The target is the YkgJ family cysteine cluster protein from Caldicellulosiruptor.

Target sequence: MPSSILFNIPRHACLNCGACCGPVLATKSEIETVKRYVENSISQEEQKRLLSQKKHPLVCPYRDIQMKKCAIYPVRPLICRLFGVVKEMECKYGNSYELDGESFLSPHEEYFFLPNFLKGR

Starting binder sequence: NKELKEYLKALKELIMFFKHAKTKSSRRAYAYMTVMLIKRMYSEFPDVLKNPEFRKLYQEFKNEAKDIYPEFPHNPDFKEIFSQ

All structures and outcomes described here are computed predictions, plausible but not confirmed by measurement.

The first design mutates Ser26 to Asp in binder helix 2 and ranks worse than the starting sequence, which remains the parent, the best design so far. Neither is placed reliably on the target, so contacts cannot explain the cost of the added charge.

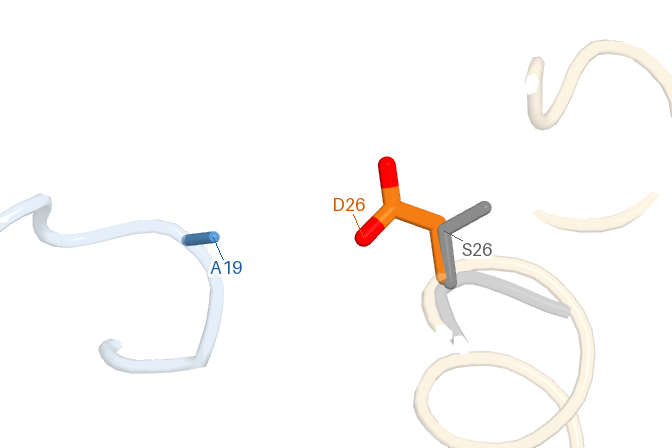
Ser26 to Asp near target Ala19, with the parent overlaid on the new pose, the old side chain gray, the new one orange and the target blue. Here and below, any dashes link polar atoms that lie close in one sampled model; a bond that most other predictions lack is treated as absent in the text.

Changing Glu71 to Asn in binder helix 3 also weakens predicted binding. The mutation removes a negative charge, but the binding mode stays uncertain and offers no explanation.

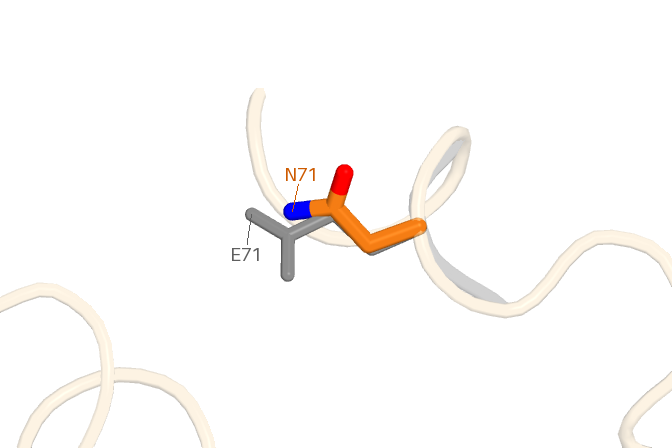
Glu71 to Asn, with the parent overlaid on the new pose and no target residue near enough to draw.

With Leu37 to Lys in helix 2, the binder ranks worse. A charge replaces a hydrophobic side chain, again without a trustworthy pose to interpret, and the starting sequence is retained.

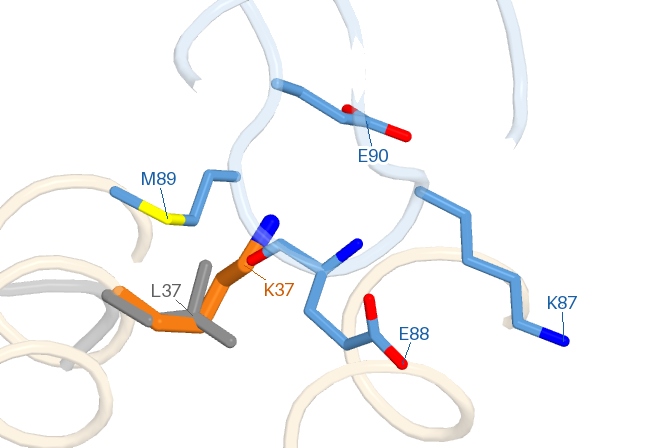
Leu37 to Lys near target Lys87, Glu88, Met89 and Glu90, with the parent overlaid on the new pose.

Mutating Ala10 to Lys in binder helix 1 strengthens predicted binding, and this design becomes the parent. The binder now adopts a defined position, with Lys10 against target Leu58. Lysine's long aliphatic stem may reach a hydrophobic surface that alanine cannot.

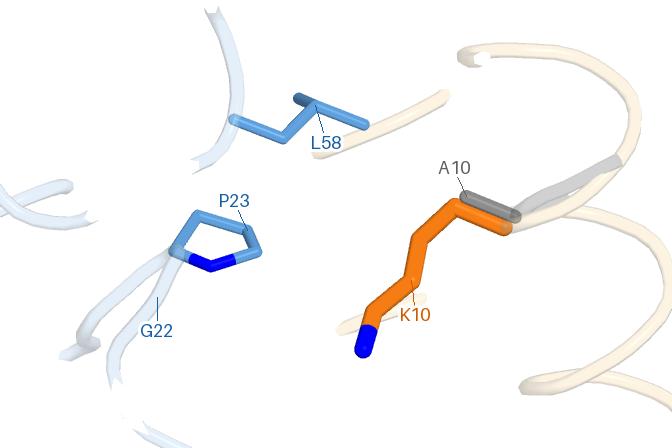
Ala10 to Lys beside target Gly22, Pro23 and Leu58.

A design with Met33 to Lys in binder helix 2 ranks far worse and is discarded. In the parent, Met33 rests against target Leu25 and Ile79; with lysine, the pose becomes unreliable. Burying a charge among these nonpolar side chains is probably costly.

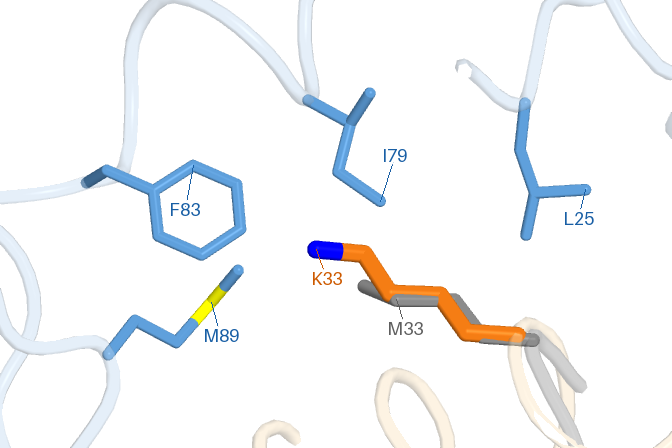
Met33 to Lys, overlaid on the parent's pose, with target Leu25, Ile79, Phe83 and Met89.

Ala29 to Tyr, also in helix 2, makes predicted binding far stronger and is carried forward. Alanine contacts only target Met89, whereas tyrosine also reaches Leu25, Ile79, Phe104 and Leu105, suggesting that the ring fills a hydrophobic hollow. Elsewhere, binder Thr23 gains a hydrogen bond to target Glu88, and binder Met33 trades target Ile79 for Pro23 and Phe113.

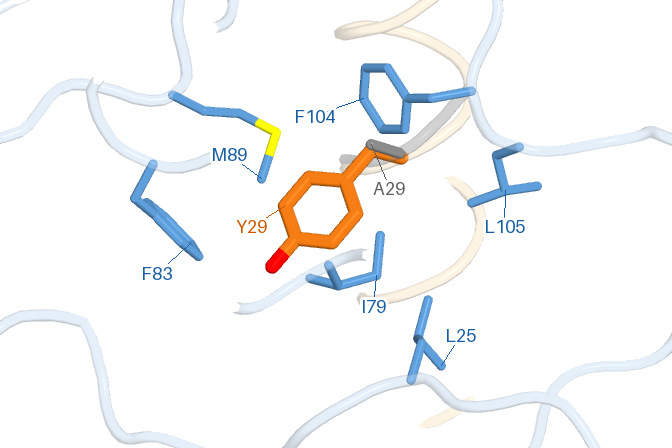
Ala29 to Tyr among target Leu25, Ile79, Phe83, Met89, Phe104 and Leu105.

Combining Ser26 to Met with Met33 to Lys in helix 2 gives a far worse ranking, and neither is kept. The parent's Ser26 hydrogen-bonds to target Glu88 and the Lys87 backbone, while its Met33 lies against target Pro23, Leu25 and Phe113. The double mutant has no dependable pose. Lysine alone was damaging in the previous parent, so the cost of losing the serine hydroxyl cannot be separated out.

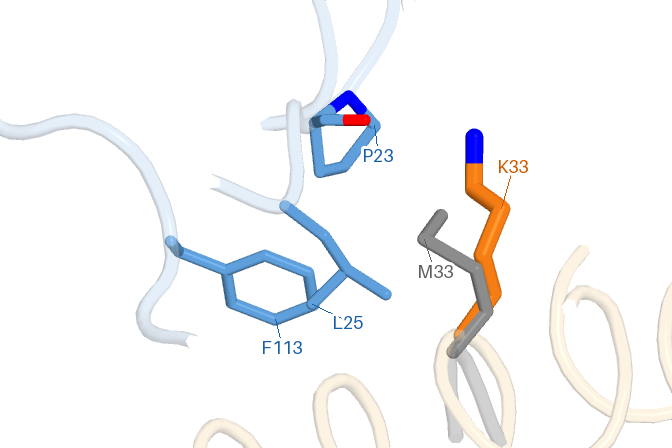
Met33 to Lys, overlaid on the parent's pose, with target Pro23, Leu25 and Phe113.

After mutation of Glu6 to Met in binder helix 1, predicted binding is far weaker. Glutamate touches and hydrogen-bonds to target His56, whereas methionine only grazes target Glu110 in a shifted pose. Hydrogen bonds also disappear from binder Thr23 to target Glu88 and from binder Ser25 to the target backbone at Glu102 and Ser103. An acidic group beside His56 may help orient the binder, and Glu6 stays.

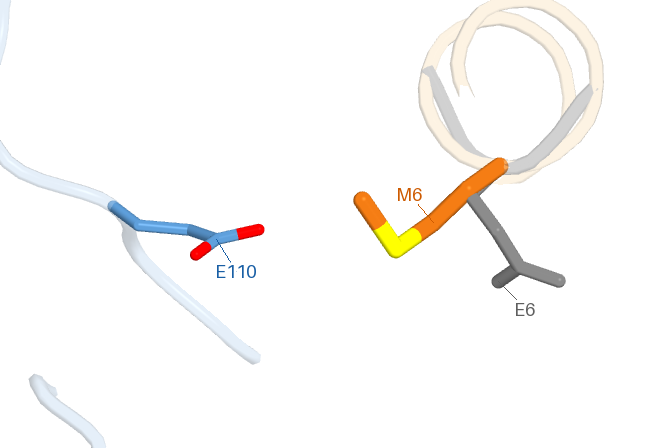
Glu6 to Met near target Glu110, with the parent overlaid on the new pose.

Lys22 to Thr, in a binder loop, ranks far worse and is dropped. Lys22 hydrogen-bonds to target Glu88 through its backbone, and the mutant cannot be placed with confidence. Threonine could make the same bond, so the contact alone is no explanation; its branched side chain might alter the loop's shape.

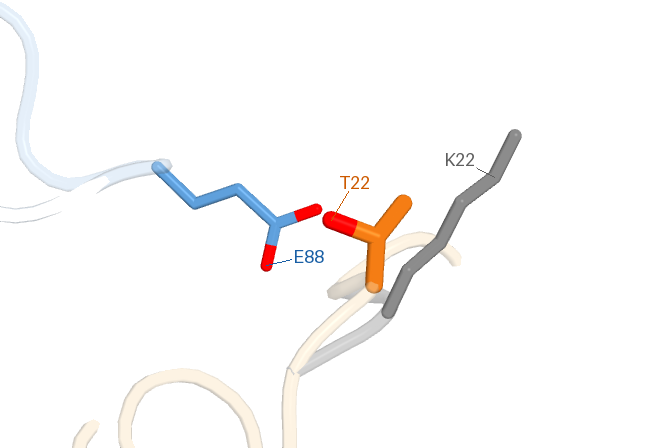
Lys22 to Thr, overlaid on the parent's pose, beside target Glu88.

The design with His20 to Tyr in binder helix 1 likewise ranks far worse, leaving the parent unchanged. Histidine only brushes target Glu88, and tyrosine finds no consistent partner. Binder Thr23 loses its hydrogen bond to target Glu88, as does binder Ser25 to the target Ser103 backbone, so the larger ring may disturb the neighboring loop.

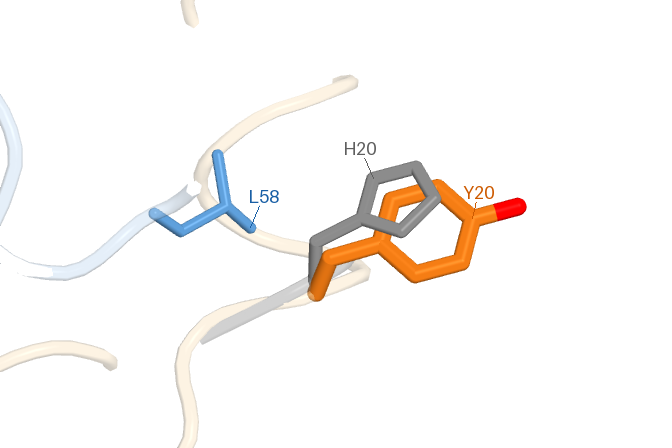
His20 to Tyr with target Leu58, the parent overlaid on the new pose.

Together, Ser25 to Ala and Leu37 to Phe in binder helix 2 rank better, and both enter the parent. Ala25 sits against target Gly101, giving up serine's contact with target Phe104 and its hydrogen bonds to the Glu102 and Ser103 backbone. Phe37 settles against target Leu58, where leucine only skimmed Leu58 and Phe113. Binder Arg28 gains a hydrogen bond to the target Leu105 backbone, while binder Tyr29 loses target Leu25 and Leu105. Alanine's helix preference or phenylalanine's broader surface could contribute, but neither mutation is tested alone.

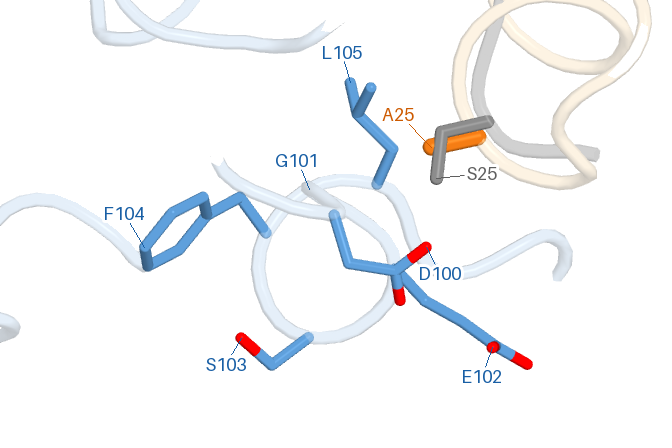
Ser25 to Ala beside the target segment from Asp100 to Leu105.

In this new parent, Met33 to Lys makes predicted binding far weaker and is rejected. Methionine's packing with target Pro23, Leu25 and Phe113 gives way to an uncertain pose. The changes elsewhere apparently cannot offset a charge on this nonpolar patch.

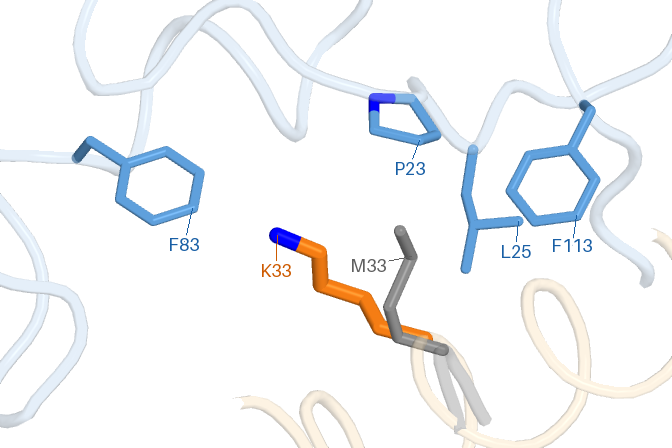
Met33 to Lys, overlaid on the parent's pose, with target Pro23, Leu25, Phe83 and Phe113.

Shortening Glu6 to Asp in binder helix 1 leaves the ranking essentially unchanged, so the parent keeps glutamate. Here Glu6 simply touches target His56, and aspartate adds a hydrogen bond without evident benefit. Given the methionine result, acidic character may matter more than length or that particular bond.

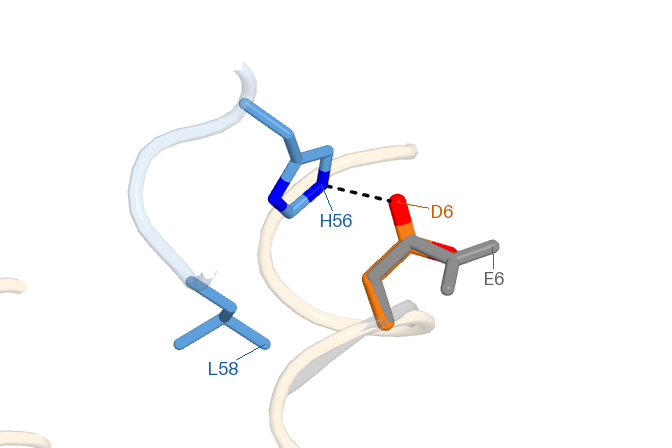
Glu6 to Asp beside target His56 and Leu58.

With Ala25 to Ile in binder helix 2, predicted binding is weaker, and alanine is retained. Isoleucine keeps the contact with target Gly101 and adds Val86, Phe104 and Leu105. The extra contacts do not explain the decline, though a bulky, branched residue may fit poorly so close to the target backbone.

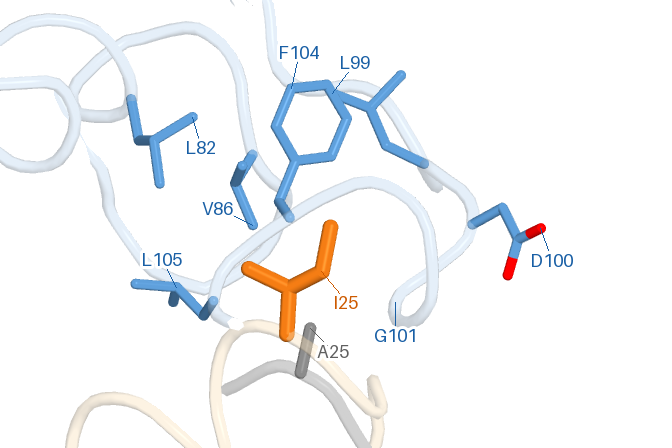
Ala25 to Ile among target residues including Val86, Gly101, Phe104 and Leu105.

Tyr29 to Glu in binder helix 2 ranks far worse and is not adopted. The parent's ring lies against target Ile79, Phe83 and Met89, and with glutamate no reliable pose remains. Alongside the alanine comparison, this suggests that the site favors a large, mostly nonpolar side chain.

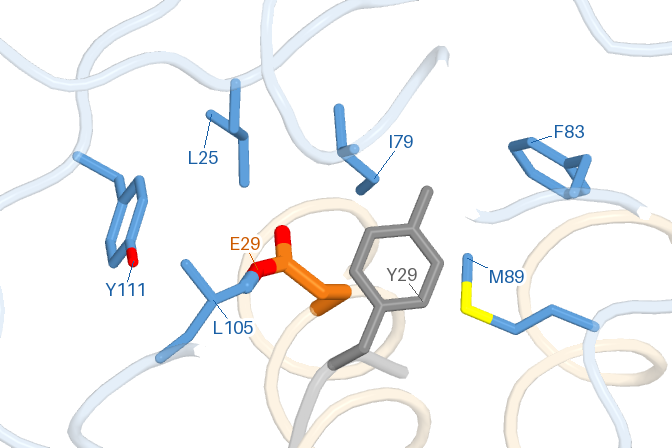
Tyr29 to Glu among target Leu25, Ile79, Phe83, Met89, Leu105 and Tyr111.

A design pairing Arg28 to Thr with Met36 to Leu in binder helix 2 ranks worse and is set aside. Arginine forms a salt bridge with target Glu102, hydrogen-bonds to the Leu105 backbone and touches Pro107; threonine merely contacts Leu105. Leu36 preserves methionine's contacts with target Leu25 and Phe113 and adds Tyr111 and Phe112. Binder Ala25 moves from target Gly101 to Phe104, while binder Tyr29 and Tyr32 gain target Leu25 and Leu105, respectively. The lost polar interactions may outweigh the added packing, but the two mutations are not separated.

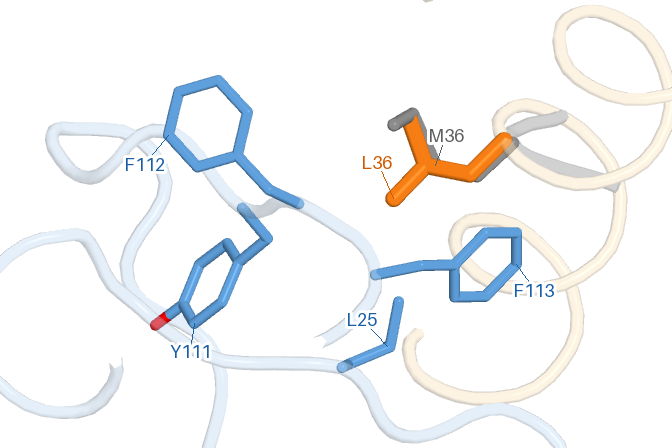
Met36 to Leu beside target Leu25, Tyr111, Phe112 and Phe113.

Mutating Met33 to Val in binder helix 2 leaves predicted binding far weaker, so methionine stays. Valine still contacts target Leu25 and Phe113 but misses Pro23. Hydrophobicity alone seems insufficient, and methionine's reach and flexibility probably matter too.

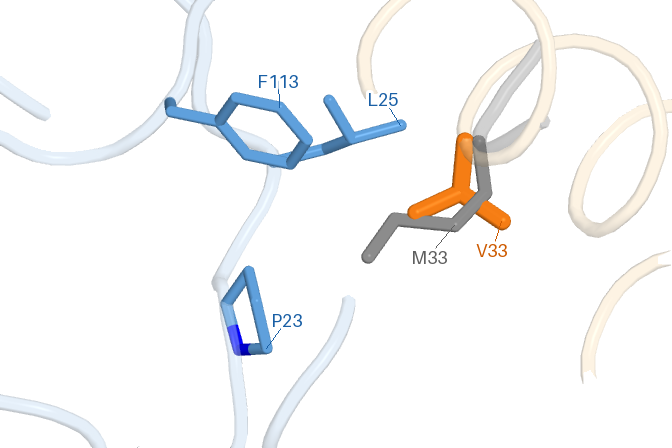
Met33 to Val beside target Pro23, Leu25 and Phe113.

When Met33 to Lys accompanies Met36 to Leu in helix 2, the design ranks far worse and the parent stands. Lys33 touches target Pro23 and Phe113 and hydrogen-bonds to the Pro23 backbone, while Leu36 contacts target Phe112 and Phe113. Both positions lose target Leu25, although binder Tyr29 gains it and binder Lys22 now leans on target Glu88. Lys33 alone is enough for a large decline in this parent, and its hydrogen bond here probably cannot repay burial of the charge.

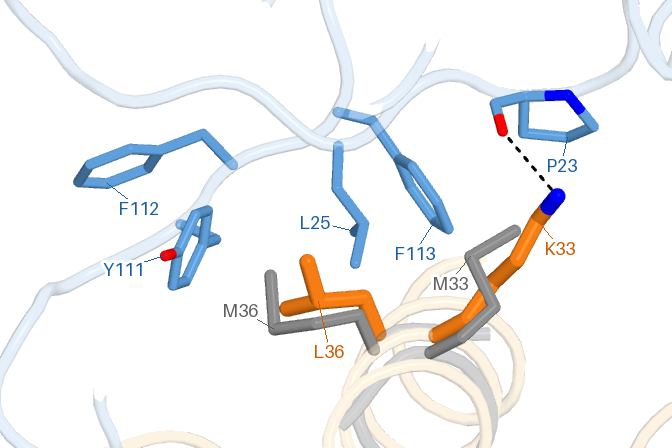
Met33 to Lys and Met36 to Leu with target Pro23, Leu25, Tyr111, Phe112 and Phe113.

The best design overall carries Ala10 to Lys, Ser25 to Ala, Ala29 to Tyr and Leu37 to Phe. It ranks far better than the start and has a confidently predicted interface.

Final binder sequence: NKELKEYLKKLKELIMFFKHAKTKASRRYYAYMTVMFIKRMYSEFPDVLKNPEFRKLYQEFKNEAKDIYPEFPHNPDFKEIFSQ

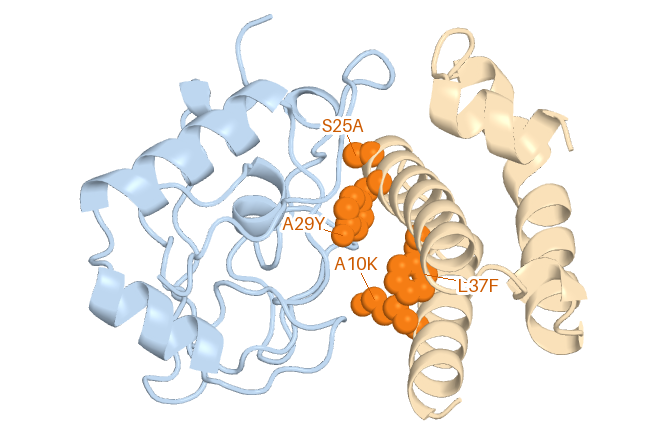
The whole final complex, with the target pale blue, the binder pale orange and side chains that differ from the start as orange spheres.

The predictions favor a binder whose helix 2 presents a hydrophobic face: an aromatic residue at 29 against target Ile79, Phe83 and Met89, and a long, flexible, nonpolar residue at 33 against target Pro23, Leu25 and Phe113. Binder Tyr32, Met36 and Phe37 extend this face, though their individual contributions are untested. On helix 1, the predictions favor an acidic residue at 6 beside target His56 and a long side chain such as lysine at 10 against target Leu58.

Around this core, the favored design keeps binder position 25 small, holds target Glu88 through binder Ser26 and the backbone of Lys22 and Thr23, and pairs binder Arg28 with target Glu102. The binder changes to avoid, on these predictions, are charge at 29 or 33, a short branched residue at 33, methionine at 6, isoleucine at 25, and tyrosine at 20 or threonine at 22, which may disturb the loop that meets target Glu88.